Nanobody design against a clostridial DUF2935 domain-containing protein

Target: MYCFTYASSYDCVFNELILWSDISSEHPIVAKTLADLSGKKLSKDIEEKLNSFQRDFADFKKKVVQTREQLVYNQYYRNDIGGELRKLISEFLIMDEKFLKFIEELKKVAPEDKVWQTLMGHFIEEQTFMKKLFEDLKLQMD

Starting nanobody, numbered sequentially like the target: QVQLQESGGGLVQAGGSLRLSCAASGNFFYLLFAGWYRQAPGKEREFVAAIRLLGRTYYADSVKGRFTISRDNAKNTVYLQMNSLKPEDTAVYYCASGIRKYWGQGTQVTVSS

Folding the sequences together gives this model.
């Protein structure tokens, strides 16, 4: 179950975190793939940042899965699932903000490439939607 | 700027199968993350399935094992194979972008008992 517009359960929030960390980890891969297919050579610095964001989002997904599993295992003692979710959401929003700033750098790699600019625009739309979604979900985690 | 067109809906008996298609015109990147949603009369629109550009899939628990989402990037098309259909699957099925900003017009699926 996913939250769509309202945190109907803690499970839907975990599912959104897993989904959006997956999506966020895929964006660096898609950018590299488009660069390769279009014959662009990304600087070493840009490639290292893409790889770092991919790993950071993938590692964050693992953290979300592990946290969910630990809370299920300790169901008799879990009194602050909302607090754990607020912490995870806060971490994810910081990662998203850094990634959104980096996408502005990516746009400058090929400023006149319409296809490249369109891809960066879609990343910004998706990461911005995610930011708003998790800001709203965080407010519901009391 | 983008048009999503669903097809493949219809009337089918319980236990039957249907295959839905969603063709996107315009920018390929609107289907970087694409999904199927459904809405029964008097109910809220609900998530059914989604697929990312690189092929990873997601399913609602109610359809896992019965529905399969797939994509054909050369045709800019996403598919939903629906097997073992139940009357509870009766709904209008919508194709949407992953951010739920762009929606098709919907295709009716009716499952008779």
């Amino acid at each position: 179950m996913y939250c769509f517009t309202y945190a109907s359960s803690y499970d839907c929030v975990f599912n959104e975190l897993i989904l959006w960390s997956d999506i966020s980890s895929e964006h660096p891969i898609v950018a590299k793939t488009l660069a390769d297919l279009s014959g662009k050579k990304l600087s070493k610095d840009i490639e290292e940042k893409l790889n770092s964001f991919q790993r950071d989002f993938a590692d964050f997904k693992k953290k979300v899965v592990q946290t969910r599993e630990q809370l299920v295992y300790n169901q008799y003692y879990r009194n602050d699932i909302g607090g754990e979710l607020r912490k995870l959401i806060s971490e994810f929003l910081i990662m998203d903000e850094k990634f959104l700033k980096f996408i502005e750098e990516l746009k400058k790699v090929a400023p006149e490439d319409k296809v490249w600019q369109t891809l960066m625009g879609h990343f910004i739309e998706e990461q911005t939607f995610m930011k708003k979604l998790f800001e709203d979900l965080k407010l519901q985690m009391d | 700027q983008v048009q999503l067109q669903e097809s493949g809906g219809g009337l089918v008996q319980a236990g039957g199968s249907l295959r839905l298609s969603c063709a996107a015109s315009g920018n390929f990147f609107y289907l970087l993350f694409a999904g199927w949603y459904r809405q029964a009369p008097g109910k809220e629109r609900e998530f059914v399935a989604a697929i990312r550009l690189l092929g990873r899939t997601y399913y609602a628990d109610s359809v896992k094992g019965r529905f399969t989402i797939s994509r054909d990037n050369a045709k800019n098309t996403v598919y939903l194979q629906m097997n073992s259909l139940k009357p509870e699957d009766t709904a209008v099925y919508y194709c949407a972008s992953g951010i739920r900003k762009y929606w098709g017009q919907g295709t009716q699926v009716t499952v008779s008992s």

All structures and binding outcomes here are predictions drawn from computed interfaces, not measurements.

Problem. The starting nanobody is the incumbent. How does it fare with L53Y+L54R+Y58W in CDR2?

Solution. The combination is computed to be unfavorable. In the incumbent, L53 meets target V30, L54 meets target E26 and I29, and Y58 lies against target L19 and D22, hydrogen bonding to the latter. The new design cannot be placed reliably, and no single replacement can be blamed.

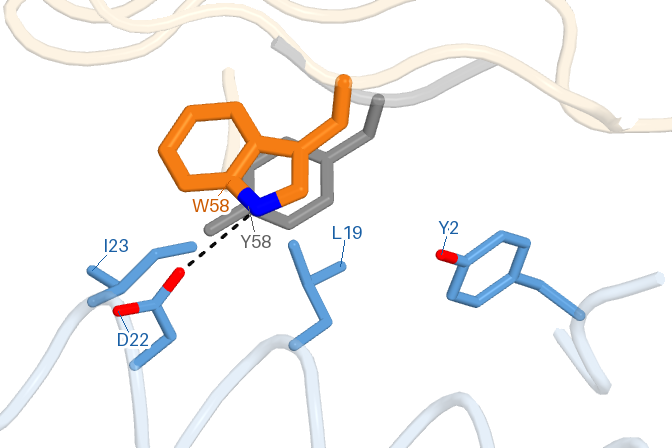
Y58W near target Y2, L19, D22 and I23, with the old side chain gray, the new orange and target residues blue. These views use one predicted model apiece and draw its polar contacts as dashes; the description keeps to bonds found in a majority of the models.

Problem. What does F29R+Y30R+R52E do across CDR1 and CDR2?

Solution. By the model, this design is far less likely to bind, and its pose is uncertain. Binder F29 normally covers target V115, T118, L119 and H122, Y30 adjoins target H122, and R52 pairs with target E26. Charging the aromatic positions and facing acid with acid could both hurt.

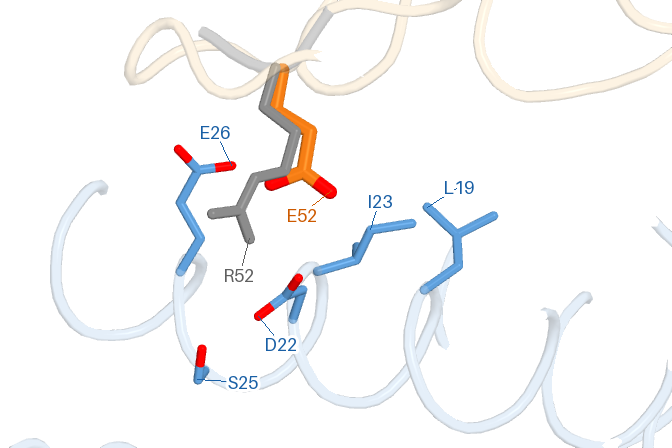
R52E overlaid on the earlier pose, near target L19, D22, I23, S25 and E26.

Problem. How does R56K in CDR2 compare?

Solution. It is computed to be about neutral, so the incumbent stays. Lysine adds a salt bridge to target D22 but, like arginine, sits near the positive target K61. Keeping the charge may explain the similar result.

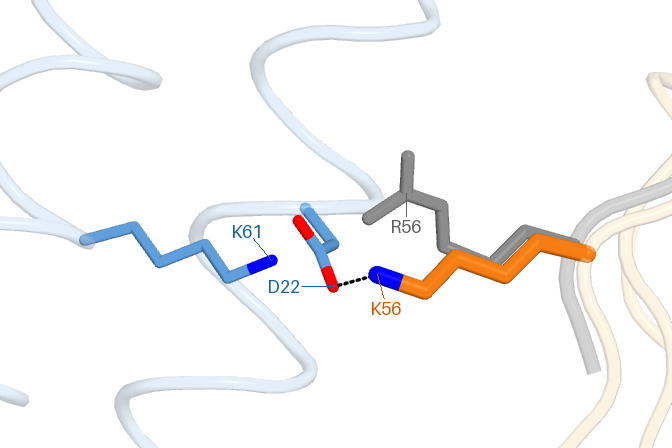
R56K with target D22 and K61.

Problem. What follows from F29W+L53T+R100N, one replacement in each CDR?

Solution. The set is computed to be strongly unfavorable, with no dependable pose. It enlarges the ring facing target V115 and L119, shortens the side chain at target V30, and removes an arginine that only grazes the target. Their effects cannot be separated.

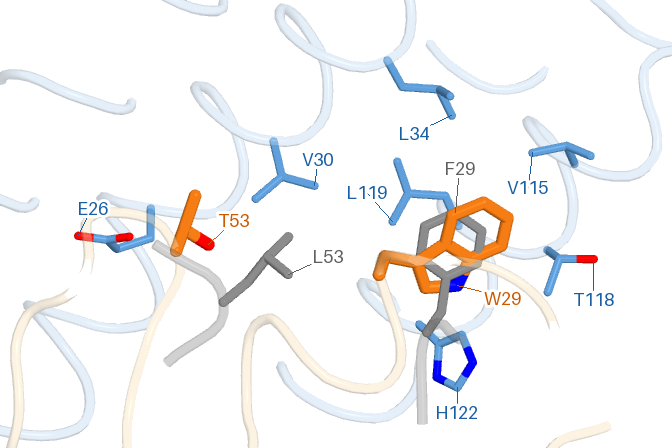
F29W and L53T among target E26, V30, L34, V115, T118, L119 and H122.

Problem. What about R100S alone in CDR3?

Solution. The design is much less likely to bind, by the model, and lacks a reliable placement. Binder R100 only brushes target F4, E16, L19, W20 and F129, so its contacts do not explain the size of the loss. Its charge or its support of the loop may matter.

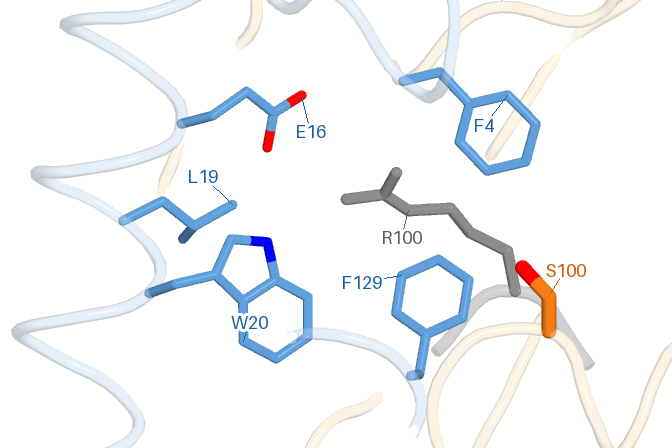
R100S near target F4, E16, L19, W20 and F129.

Problem. How does N27D+F33Y in CDR1 fare with I99M in CDR3?

Solution. N27D+F33Y+I99M is computed to be favorable and becomes the incumbent. Binder D27 hydrogen bonds to target H122, which asparagine only skimmed. Y33 keeps target I23, trades L19 for H27, and hydrogen bonds to E26. M99 keeps target E126 and exchanges E125 and F129 for W20 and I23.

Elsewhere, binder R52 gains a salt bridge to target D22 and binder Y102 a hydrogen bond to target E125, while binder L54 and Y58 lose some packing. The new polar bonds may help, but the credit belongs to the set.

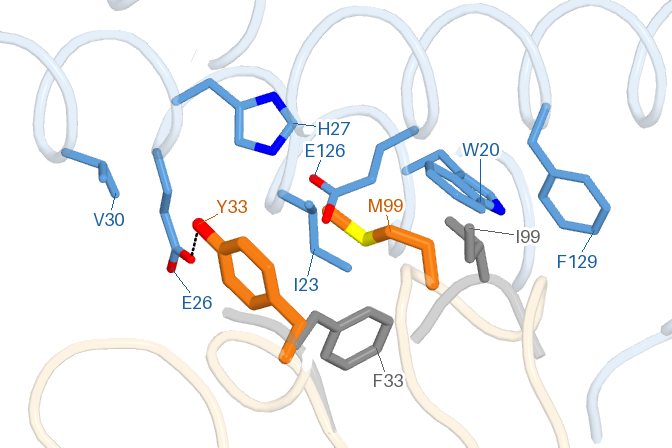
I99M and F33Y with target W20, I23, E26, H27, V30, E126 and F129.

Problem. What happens to this incumbent with Y33F+R52L+G98Y?

Solution. Binding becomes less likely, by the model. Binder F33 lacks the hydroxyl that bonded to target E26, and L52 substitutes nonpolar contact for salt bridges to target D22 and E26. Y98 in CDR3 reaches target I23, while binder F29 loses target V115. The added packing may not repay the lost polar bonds.

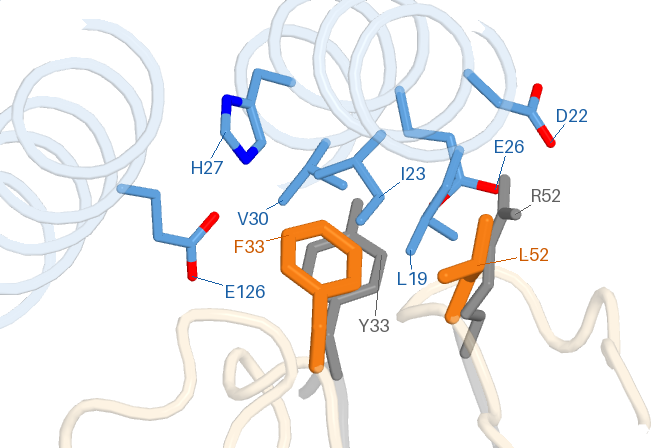
Y33F and R52L with target L19, D22, I23, E26, H27, V30 and E126.

Problem. How does L53Q change CDR2?

Solution. It is computed to be unfavorable. Glutamine retains target V30 and adds a hydrogen bond to target E26, while binder Y33 loses target H27. An extra bond is no guarantee, perhaps because a polar amide suits the valine less well than a hydrophobic group.

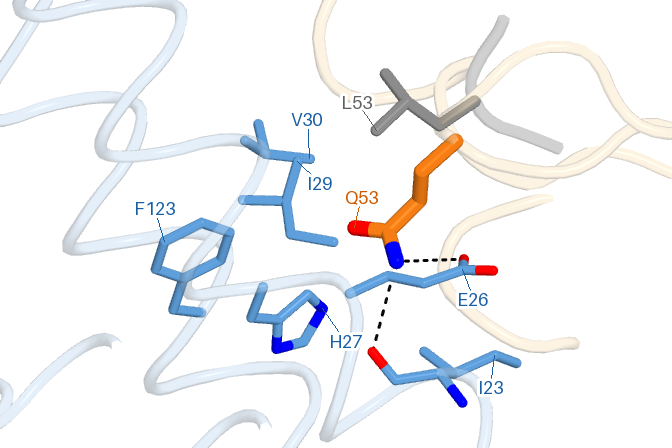
L53Q with target I23, E26, H27, I29, V30 and F123.

Problem. What is the effect of Y102L in CDR3?

Solution. By the model, this design is less likely to bind. Leucine cannot reproduce tyrosine's hydrogen bond to target E125 and finds no lasting partner. Binder R52 also shifts its salt bridge from target D22 to E126, so the cost may involve wider rearrangement.

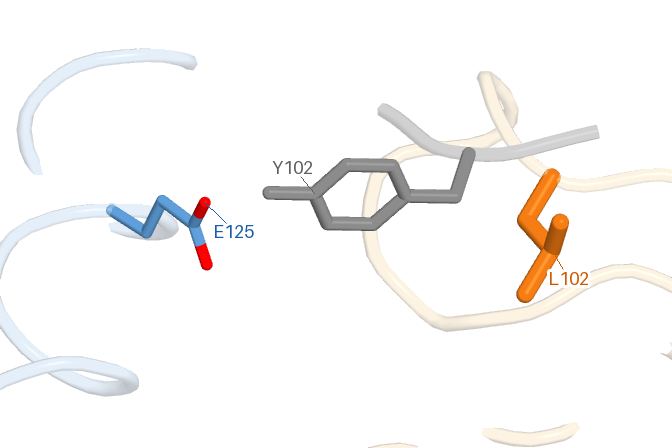
Y102L beside target E125.

Problem. How does M99L compare in the same loop?

Solution. The model finds binding about equally likely, and M99 stays. Leucine keeps target W20 and I23 while giving up E126, suggesting that either hydrophobic side chain serves here.

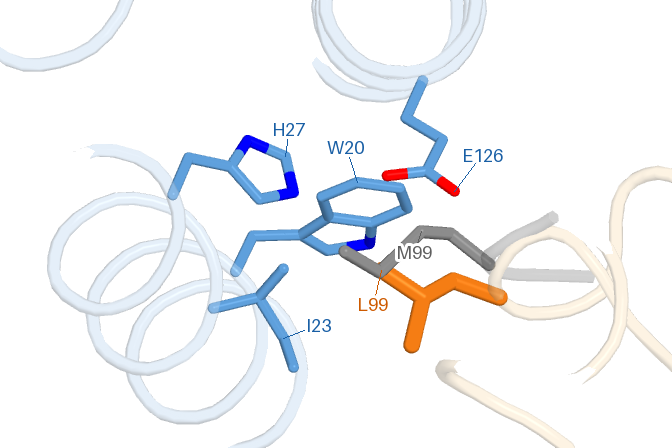
M99L with target W20, I23, H27 and E126.

Problem. What does R52D+G98N+Y102R do to CDR2 and CDR3?

Solution. This trio is computed to be highly unfavorable and yields no trustworthy pose. Aspartate replaces an arginine paired with target D22 and E26, inviting repulsion. The design also gives up a flexible glycine and the tyrosine bonded to target E125, so the cause is unresolved.

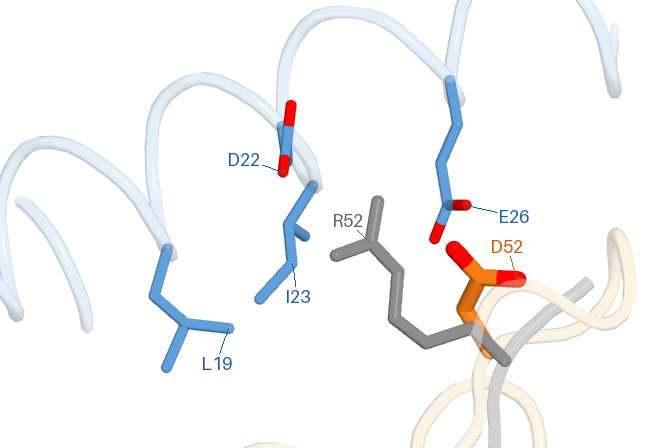
R52D near target L19, D22, I23 and E26.

Problem. And R52S on its own?

Solution. The design is more likely to bind, by the model, and takes over as incumbent. Serine exchanges the salt bridges to target D22 and E26, and contact with I23, for a hydrogen bond to E26. Binder Y33 leaves target H27 for L19 and W20, and binder Y30 takes over from Y102 in bonding to target E125. A small, neutral side chain may let its neighbors settle better.

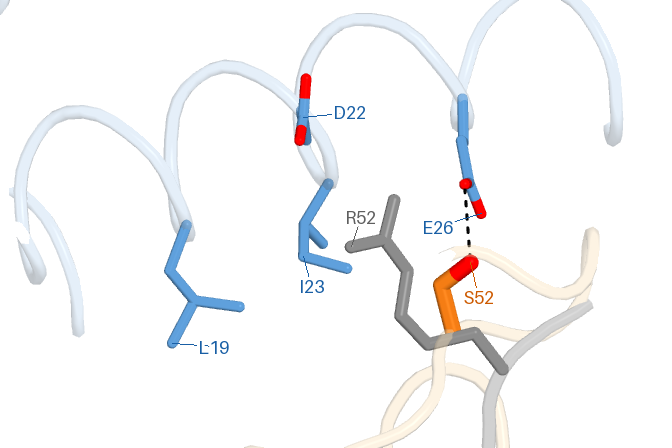
R52S with target L19, D22, I23 and E26.

Problem. How does S52T+L54E+R100Q fare?

Solution. It is computed to be very unfavorable, leaving the pose undetermined. Threonine adds bulk where serine bonds to target E26, and glutamate puts an acid against target E26 and I29. Glutamine removes an arginine that now rests on target F4 and pairs with E16. Any of these could contribute.

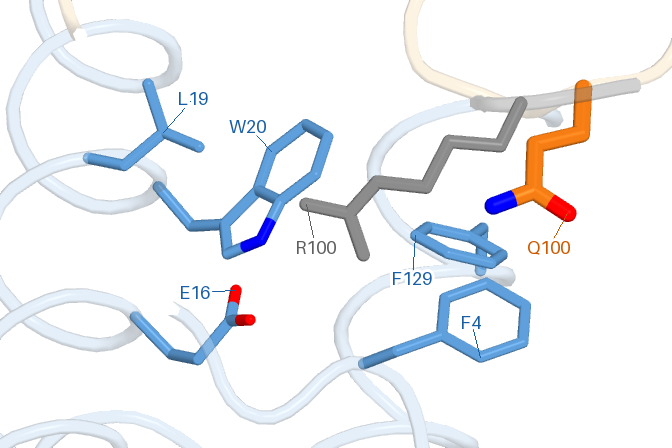
R100Q near target F4, E16, L19, W20 and F129.

Problem. What comes of F29N in CDR1?

Solution. Binding is far less likely, by the model. Phenylalanine spans target V115, T118, L119 and H122, whereas asparagine scarcely reaches H122. Binder D27 and Y30 lose that histidine too, although binder F28 and L32 pick up nearby contacts. The ring appears to anchor the loop.

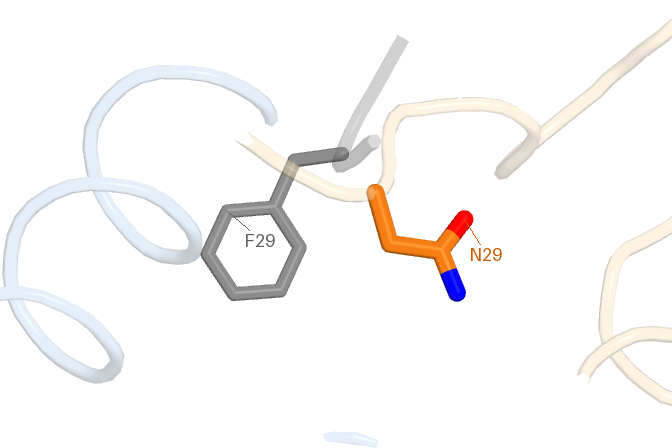
F29N with the old binder overlaid on the new pose, where no target residue is near enough to draw.

Problem. What does Y30L+L32I in CDR1 do alongside G98A in CDR3?

Solution. The three together are computed to be unfavorable. Binder L30 loses tyrosine's hydrogen bond to target E125 and most contact with H122. I32 moves from target F123 to H122, and A98 meets target W20. Losing the tyrosine is a plausible cause, though it is not isolated.

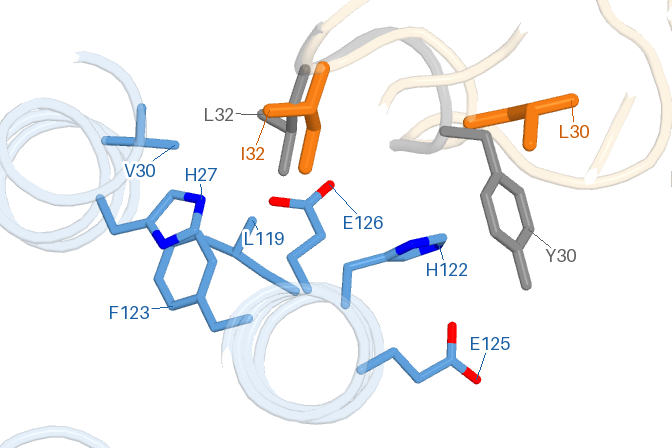
L32I and Y30L with target H27, V30, L119, H122, F123, E125 and E126.

Problem. How does D27L alter CDR1?

Solution. It makes binding less likely, by the model. Aspartate touches and hydrogen bonds to target H122, while leucine holds no persistent contact. Binder Y30 also loses its bond to target E125, suggesting that the aspartate helps position the loop.

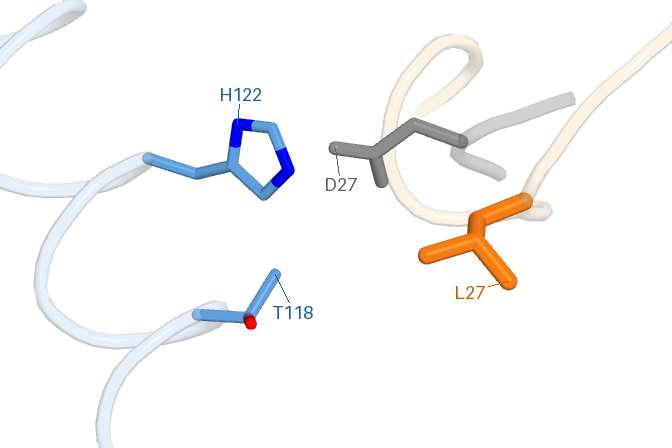
D27L near target T118 and H122.

Problem. What happens with R56E in CDR2?

Solution. The replacement is computed to be strongly unfavorable. In this incumbent, R56 forms salt bridges with target D22 and E26 and hydrogen bonds to S25 and the D22 backbone. Glutamate loses these and sets its negative charge beside target D22. Since lysine was tolerated earlier, positive charge seems important.

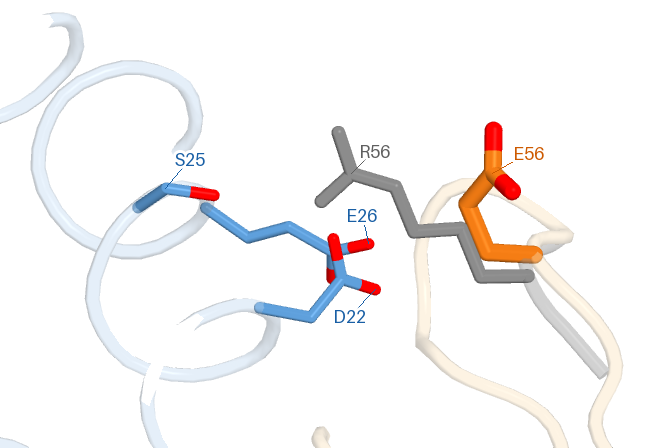
R56E with target D22, S25 and E26.

Problem. What does L53Y do on its own in CDR2?

Solution. It is computed to be favorable and becomes the incumbent. Tyrosine keeps target V30 and adds a backbone hydrogen bond with target E26, although binder R100 loses its salt bridge to target E16. The ring may cover the valine better. The first design also contained L53Y, so its companions or the different background probably explain that loss.

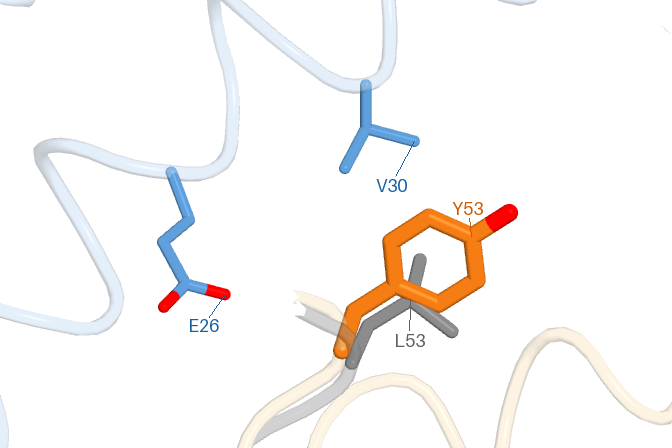
L53Y with target E26 and V30.

The best design carries N27D+F33Y+R52S+L53Y+I99M. By the model, it is far more likely to bind than the start, and its interface is confidently predicted.

Final nanobody: QVQLQESGGGLVQAGGSLRLSCAASGDFFYLLYAGWYRQAPGKEREFVAAISYLGRTYYADSVKGRFTISRDNAKNTVYLQMNSLKPEDTAVYYCASGMRKYWGQGTQVTVSS

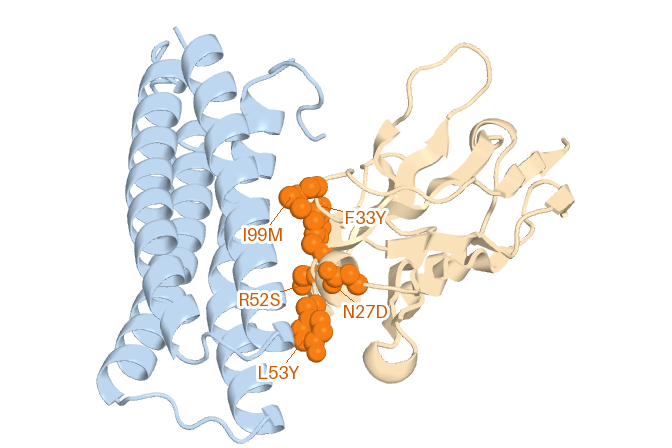
The final complex, with the target pale blue, the binder pale orange and side chains differing from the start as orange spheres.

The predictions favor a binder that covers the target's hydrophobic helix surfaces and complements the neighboring acids. In CDR1, they favor F29 over target V115, T118, L119 and H122, flanked by D27 bonding to target H122 and Y30 to target E125. Binder Y33 covers target L19, W20 and I23.

In CDR2, they favor small, neutral S52 at target E26, aromatic Y53 at target V30, and a positive residue at 56 facing target D22. Binder L54 and Y58 also contribute contacts, but neither is tested alone. In CDR3, methionine or leucine suits position 99, and R100 and Y102 are worth keeping although neither is a main contact in the final model.

The predictions argue against acids facing target D22 and E26, a small polar residue at binder position 29, leucine at 27 or 102, glutamine at 53, and removing R100.